The starting design is a 63-residue minibinder that sits against a mostly helical face of its target, a heme-degrading domain-containing protein from Eubacteriales. Nothing here is measured in a lab: the structures are predicted, and each effect is judged from the modelled interface.

Target sequence (possibly one domain of the protein): MDHKTIIDSCVIQEERFQFSSFSREDALDFGMLLCEIARRYQQGVAIVIEINGLRVFQHVAEGAGRHNVEWLGRKINTVNQFGRSSLHTWAKFEQDGITMEEERLDPARFAMCGGGFPLNVRGVGQVGVIAVSGLPHLDDHQVIVDALTEWFSKKHEKCFT

Starting design: RKYELSEEEREILRKIAKKYLENGAPYDKETLIIIFLAFQRELAENGLDPFGFTYQDFKDALK

Here is the predicted structure of the unmutated complex.
Amino acid sequence: MDHKTIIDSCVIQEERFQFSSFSREDALDFGMLLCEIARRYQQGVAIVIEINGLRVFQHVAEGAGRHNVEWLGRKINTVNQFGRSSLHTWAKFEQDGITMEEERLDPARFAMCGGGFPLNVRGVGQVGVIAVSGLPHLDDHQVIVDALTEWFSKKHEKCFT
Amino acid sequence: RKYELSEEEREILRKIAKKYLENGAPYDKETLIIIFLAFQRELAENGLDPFGFTYQDFKDALK
């Protein structure tokens, strides 16, 4: 597994995808976009957007359940702990040979896998978390990145300037 | 919706894909995602837009 490529790409994503602002109405719209992208997969997906500790959007598709919602919480905790996407944190731990036990992280509360992404606002920093559960962890991550890619397209930027 | 890679983008992708497959990377979904991430990094390093398309667009362009 090429962990360095994953790390470098996550840095680029996290630097690029910083919102100018992010309201609760944006969370509804972005959450609906995540659902649309996730429907392209053959598996049920659970999705959450959390702002300042409040889940302002959550959707649990057919085929996903309580197990997936519990994994959303673990991904949220990991993103909040490290200020990076959970895939980024996973890849750094794998590259450096670090375990959750060595970092005193409870595996019931944290996730070392993709599918969590920091909700960053330019000039402010991290204000929340976007998380996806139900696919292989690299795909969970890519659902978020694809949604961000579409959101930050010229169409959206031009509409807000 | 059809995304088409520029000639410059195709050349970059071809070199990346060749490198991974010649080094014995398996033909699986994880390898494809890693090739996509390497492609985005290389686009950024060459002053090209790494986020002009989604992973879904990338997969569709290979078919």

The binder's second helix lays Glu30, Ile33, Ile34, Phe36, Leu37 and Arg41 across the target's N-terminal stretch and its Leu138 and Gln142. From the first helix, Tyr20 hydrogen-bonds to target Asp2 and Thr5. In the loop after the second helix, Asp49 pairs with target Arg16, while Phe51 and Thr54 pack against the target's surface. The third helix begins with Tyr55 and Gln56, whose backbone hydrogen-bonds to target Asp146. Each candidate carries substitutions in the binder and is compared with the baseline, the best design up to that point.

Glu30Leu is predicted to impair binding severely. Glu30, in the second helix, packs against target Met1 and Leu138. Those greasy neighbours might seem to suit leucine, but the candidate cannot be placed on the target with confidence, so there are no new contacts to explain the drop.

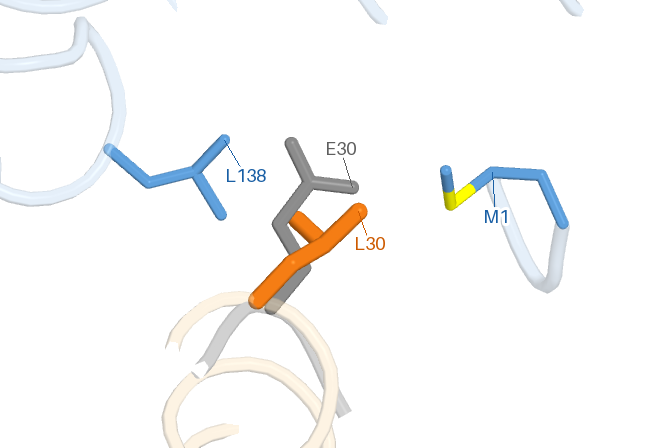
Glu30Leu beside target Met1 and Leu138, with the old side chain in gray, the new one in orange and the target's residues in blue. These views use one predicted model apiece and draw its polar contacts as dashes; the text follows the consensus of the predictions, so the two can differ.

With Glu30Trp, computed binding goes down. Tryptophan keeps the contacts with target Met1 and Leu138 and also reaches His137, while binder Arg41 no longer lies near the like-charged target Lys4. Neither change looks harmful. Taken with the leucine result, this suggests that a polar tip suits the position better than added hydrophobic surface.

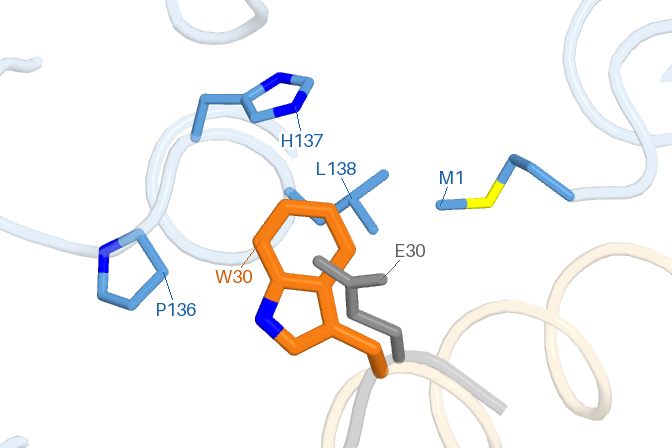
Glu30Trp with target Met1, Pro136, His137 and Leu138.

Ile33Val/Leu37Met is a better predicted binder. Both positions lie in the second helix. Valine retains isoleucine's contact with target Leu138 and adds Gln142. Methionine packs on target Ile6 and Ser9 as leucine does, though the backbone hydrogen bond to Ser9 is gone. A smaller side chain near a more flexible one may let the helix settle more snugly, but the gain cannot be assigned to either alone. The pair enters the baseline.

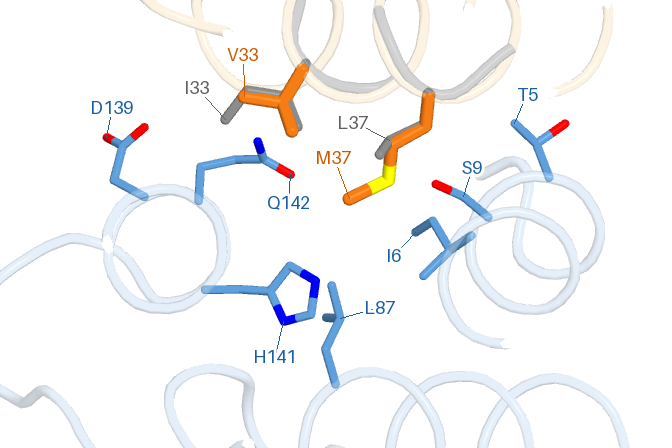
Ile33Val/Leu37Met among target Thr5, Ile6, Ser9, Leu87, Asp139, His141 and Gln142.

Computed binding falls sharply with Tyr20Leu/Glu30Thr. Tyr20 rests against target Asp2 and hydrogen-bonds to it and to Thr5, whereas leucine has no hydroxyl and makes no lasting contact. The shorter threonine at position 30 still touches target Leu138 but loses Met1, and binder Arg41 comes away from target Ile12. Both substitutions remove contacts near the target's N-terminus, so either could be responsible.

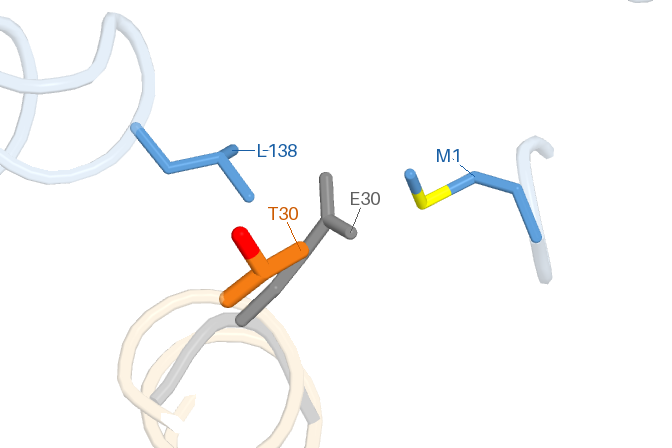
The Glu30Thr substitution with target Met1 and Leu138.

Met37Leu/Thr54Gln is a much poorer predicted binder. Restoring leucine keeps the packing on target Ile6 and Ser9 and brings back the backbone hydrogen bond to Ser9. In the loop, Thr54 packs on target Asp146, Thr149 and Glu150. Glutamine stays against the first two and hydrogen-bonds to Glu150 and the Asp146 backbone. The extra hydrogen bonds do not yield a better prediction, and the contacts do not show which substitution is costly.

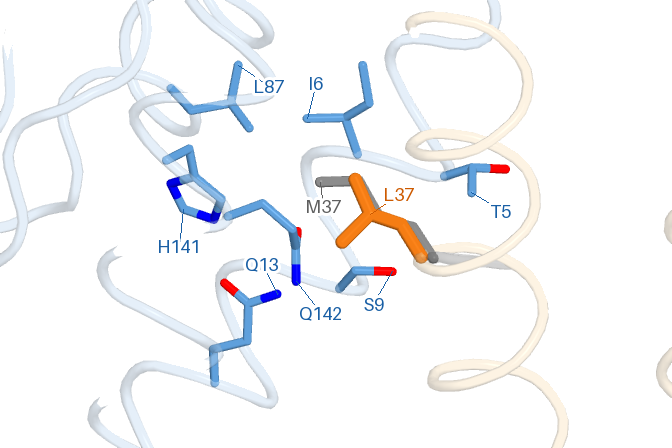
The Met37Leu substitution among target Thr5, Ile6, Ser9, Gln13, Leu87, His141 and Gln142.

Tyr20Trp is predicted to impair binding greatly. The tyrosine's hydrogen bonds to target Asp2 and Thr5 disappear, tryptophan finds no stable partner, and binder Arg41 again loses target Ile12. An aromatic ring is evidently not enough. Tyrosine probably works by holding a hydroxyl at the distance and angle these polar residues need.

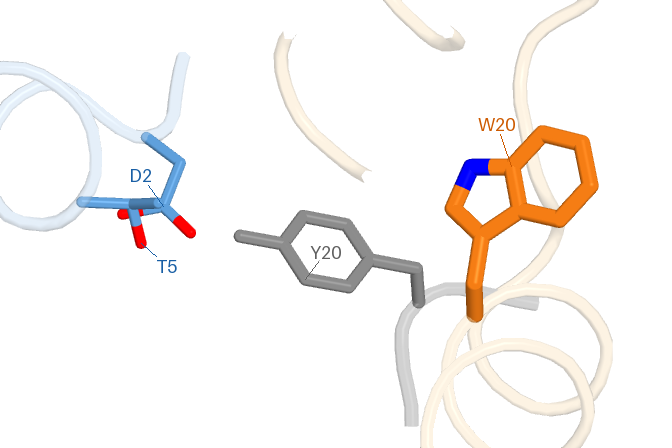
Tyr20Trp with target Asp2 and Thr5.

For Phe51Gly/Tyr55Asp, computed binding drops steeply. In the baseline, Phe51 covers a patch formed by target Ile12, Gln13, Arg16 and Phe17, and Tyr55 leans on target Gln142 while its backbone bonds to Asp146. The candidate has no reliable bound position. Glycine strips away a ring and loosens the loop, while aspartate replaces another ring with a negative charge near the acidic target Asp146. Either could plausibly undo the fit.

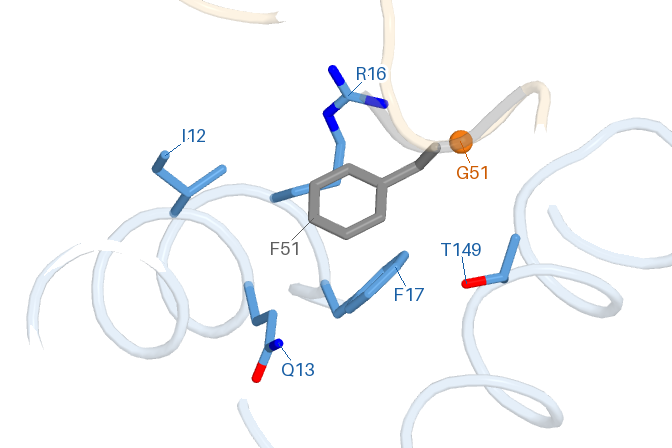
The Phe51Gly substitution, laid onto the baseline's pose, with target Ile12, Gln13, Arg16, Phe17 and Thr149.

Met37Ala makes a far poorer predicted binder. Methionine packs on target Ile6 and Ser9, and with alanine in its place the modelled docking becomes uncertain. Since both leucine and methionine support a bound pose, the likely explanation is that this spot needs a sizeable hydrophobic side chain and a methyl group leaves it unfilled.

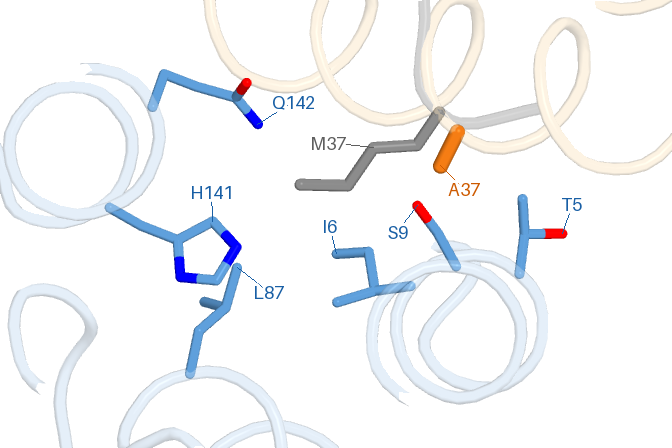
Met37Ala among target Thr5, Ile6, Ser9, Leu87, His141 and Gln142.

Thr54His sends computed binding down by a wide margin. Histidine preserves the packing on target Asp146, Thr149 and Glu150 and adds a hydrogen bond to Glu150, so the contacts do not account for the loss. Threonine often caps the start of a helix, and here it directly precedes the third. A longer side chain may do that job poorly, which would also fit the earlier candidate containing Thr54Gln.

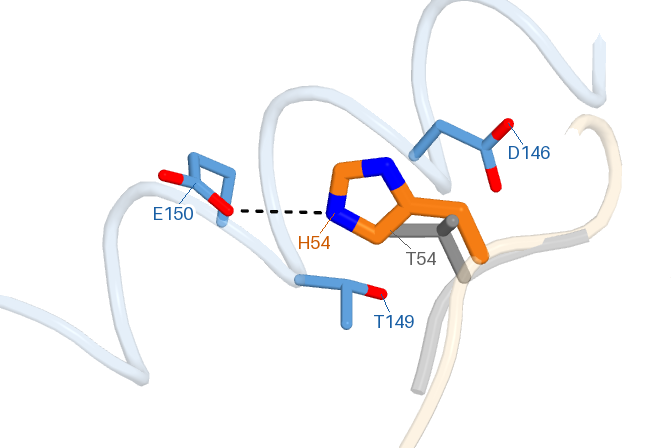
Thr54His with target Asp146, Thr149 and Glu150.

Phe51Glu/Phe53Glu is predicted to impair binding drastically. Binder Phe51 normally lies on the patch around target Ile12 and Phe17, while Phe53, in the same loop, only grazes target Thr149. With both as glutamate, no dependable complex emerges, even though target Arg16 offers a possible charge partner. Burying a carboxylate is costly, and Phe53 may also support the binder's own fold, but these effects cannot be separated.

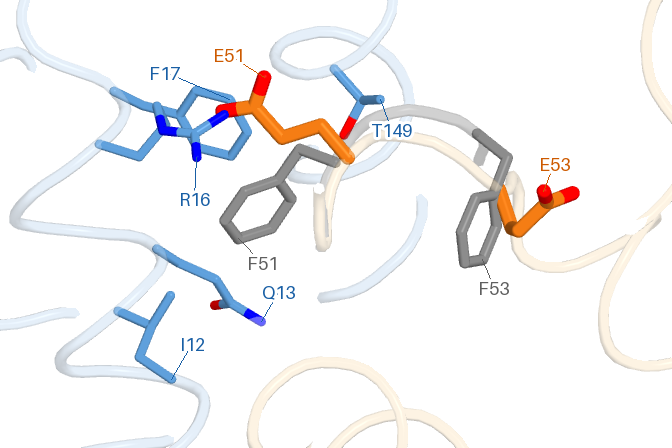
Phe51Glu/Phe53Glu, laid onto the baseline's pose, with target Ile12, Gln13, Arg16, Phe17 and Thr149.

Arg41Leu is predicted to improve binding. Arg41, in the second helix, forms a salt bridge with target Asp8 and a hydrogen bond with Thr5, but also sits near the positive target Lys4. Leucine gives up those polar interactions, escapes the repulsion and still packs on target Thr5, Asp8 and Ile12. Elsewhere, binder Ile34 gains target Leu138 and binder Pro50 gains target Ile12. Compact nonpolar packing seems to be worth more here than the salt bridge. Leu41 joins Val33 and Met37 in the baseline.

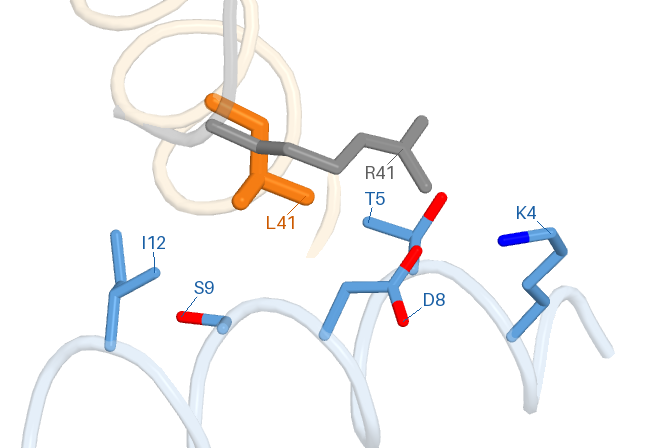
Arg41Leu with target Lys4, Thr5, Asp8, Ser9 and Ile12.

Lys63Gln leaves computed binding essentially unchanged. Neither side chain at the binder's C-terminus holds a contact with the target, so removing the charge apparently matters little. The baseline keeps its lysine.

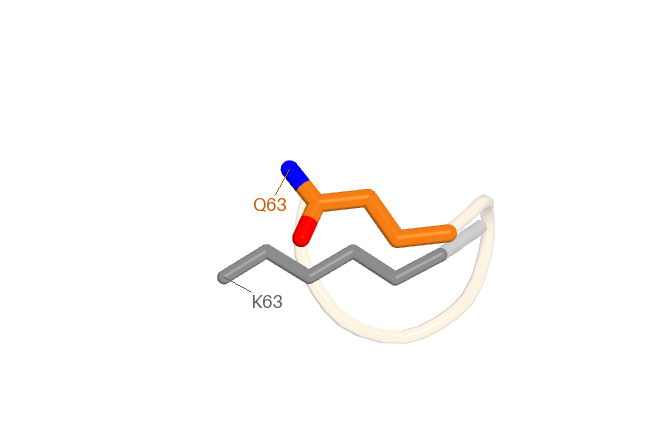
Lys63Gln, with no target residue near enough to be drawn.

Leu41Pro/Gln56His is a considerably poorer predicted binder. Proline still touches target Asp8 and Ile12 but loses Thr5. Histidine at position 56 keeps the packing on target Arg40 and the backbone bond to Asp146, but lacks glutamine's hydrogen bond to Arg40. Binder Gln40 gains a hydrogen bond to target Ser9, and binder Tyr20 stops packing on target Asp2. Proline may well distort the second helix, although the lost bond to target Arg40 could also contribute.

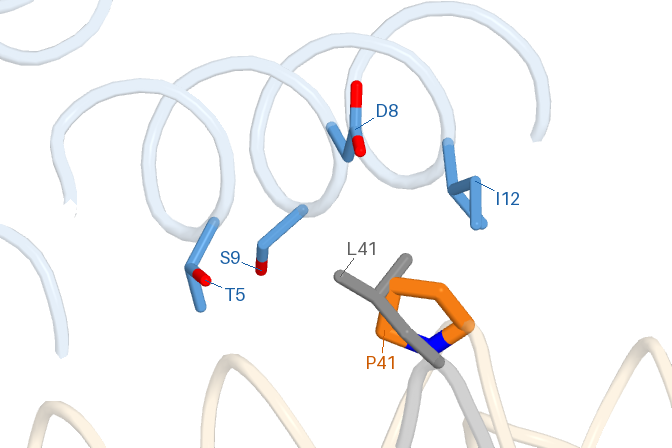
The Leu41Pro substitution with target Thr5, Asp8, Ser9 and Ile12.

With Glu45Ala, predicted binding stays about level. This position late in the second helix has no persistent target contact before or after, and alanine is generally comfortable in a helix. The substitution is not carried forward.

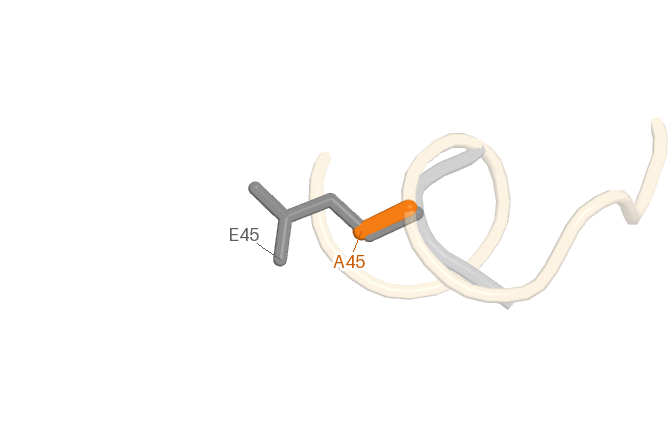
Glu45Ala, with no target residue within drawing range.

Ile12Val lowers computed binding. The binder's Ile12, in the first helix, does not engage the target, and neither does valine. Yet binder Tyr20 loses its packing on target Asp2 and its hydrogen bonds to Asp2 and Thr5. The smaller side chain may alter the binder's internal packing enough to shift the helix that carries the tyrosine.

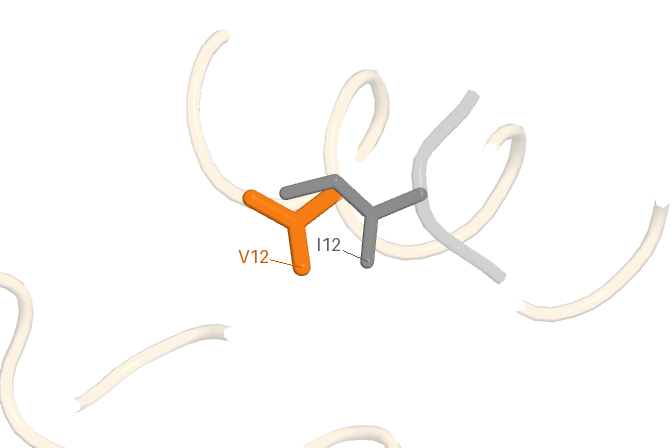
Ile12Val in the binder, with no target residue close enough to appear.

Tyr20Asn is a poorer predicted binder. Asparagine can form hydrogen bonds, but it keeps none of tyrosine's contacts with target Asp2 and Thr5, probably because it is too short. As with leucine and tryptophan, supplying only part of tyrosine's chemistry does not preserve the interaction.

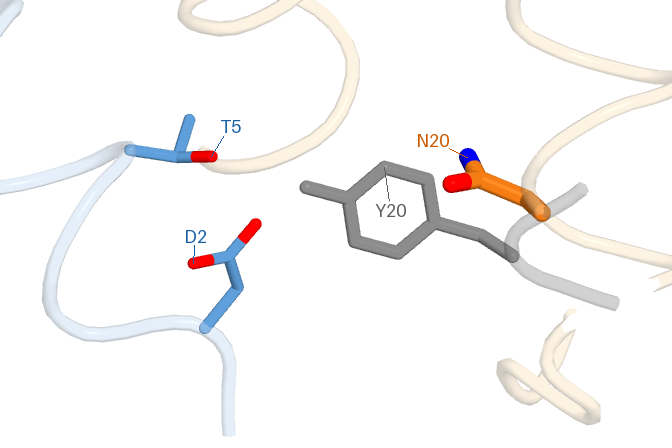
Tyr20Asn with target Asp2 and Thr5.

The best design overall is Ile33Val/Leu37Met/Arg41Leu, a far better predicted binder than the starting design, with a confidently modelled interface.

Final design: RKYELSEEEREILRKIAKKYLENGAPYDKETLVIIFMAFQLELAENGLDPFGFTYQDFKDALK

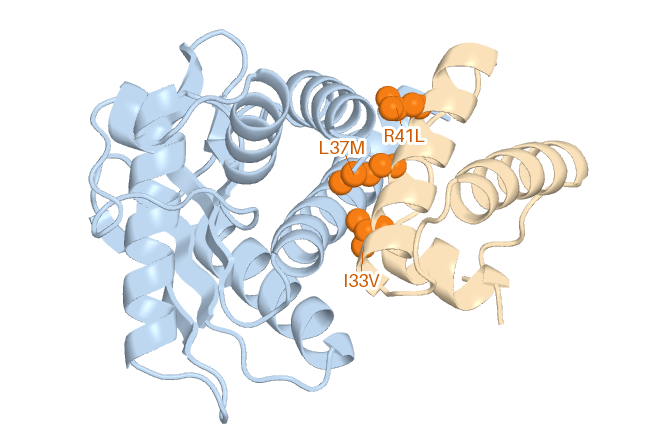
The whole final complex, with the target in pale blue, the binder in pale orange and the side chains that differ from the start as orange spheres.

Against this target, the predictions favor a binder whose second helix presents a well-fitted nonpolar face: leucine at 41 over target Thr5, Asp8 and Ile12, a sizeable hydrophobic residue at 37 on target Ile6 and Ser9, and, as a pair, Met37 with Val33. Binder Ile34 and Phe36 complete that face. Around it, they favor tyrosine at 20 to reach target Asp2 and Thr5, glutamate at 30 beside target Met1 and Leu138, and the compact threonine at 54. Binder Phe51, Phe53, Tyr55 and Gln56 are best kept, though each is only tested alongside another substitution. The final model also has salt bridges from binder Asp49 and Asp60 to target Arg16 and Arg40 respectively, both untested.

The predictions argue against shrinking binder position 37 to alanine, putting leucine or tryptophan at 30, enlarging 54 or trimming the binder's Ile12. With less certainty, they also disfavor acids in place of the aromatic residues and proline within the second helix. Binder positions 45 and 63 tolerate the substitutions tried, and an added hydrogen bond is no guarantee of better predicted binding.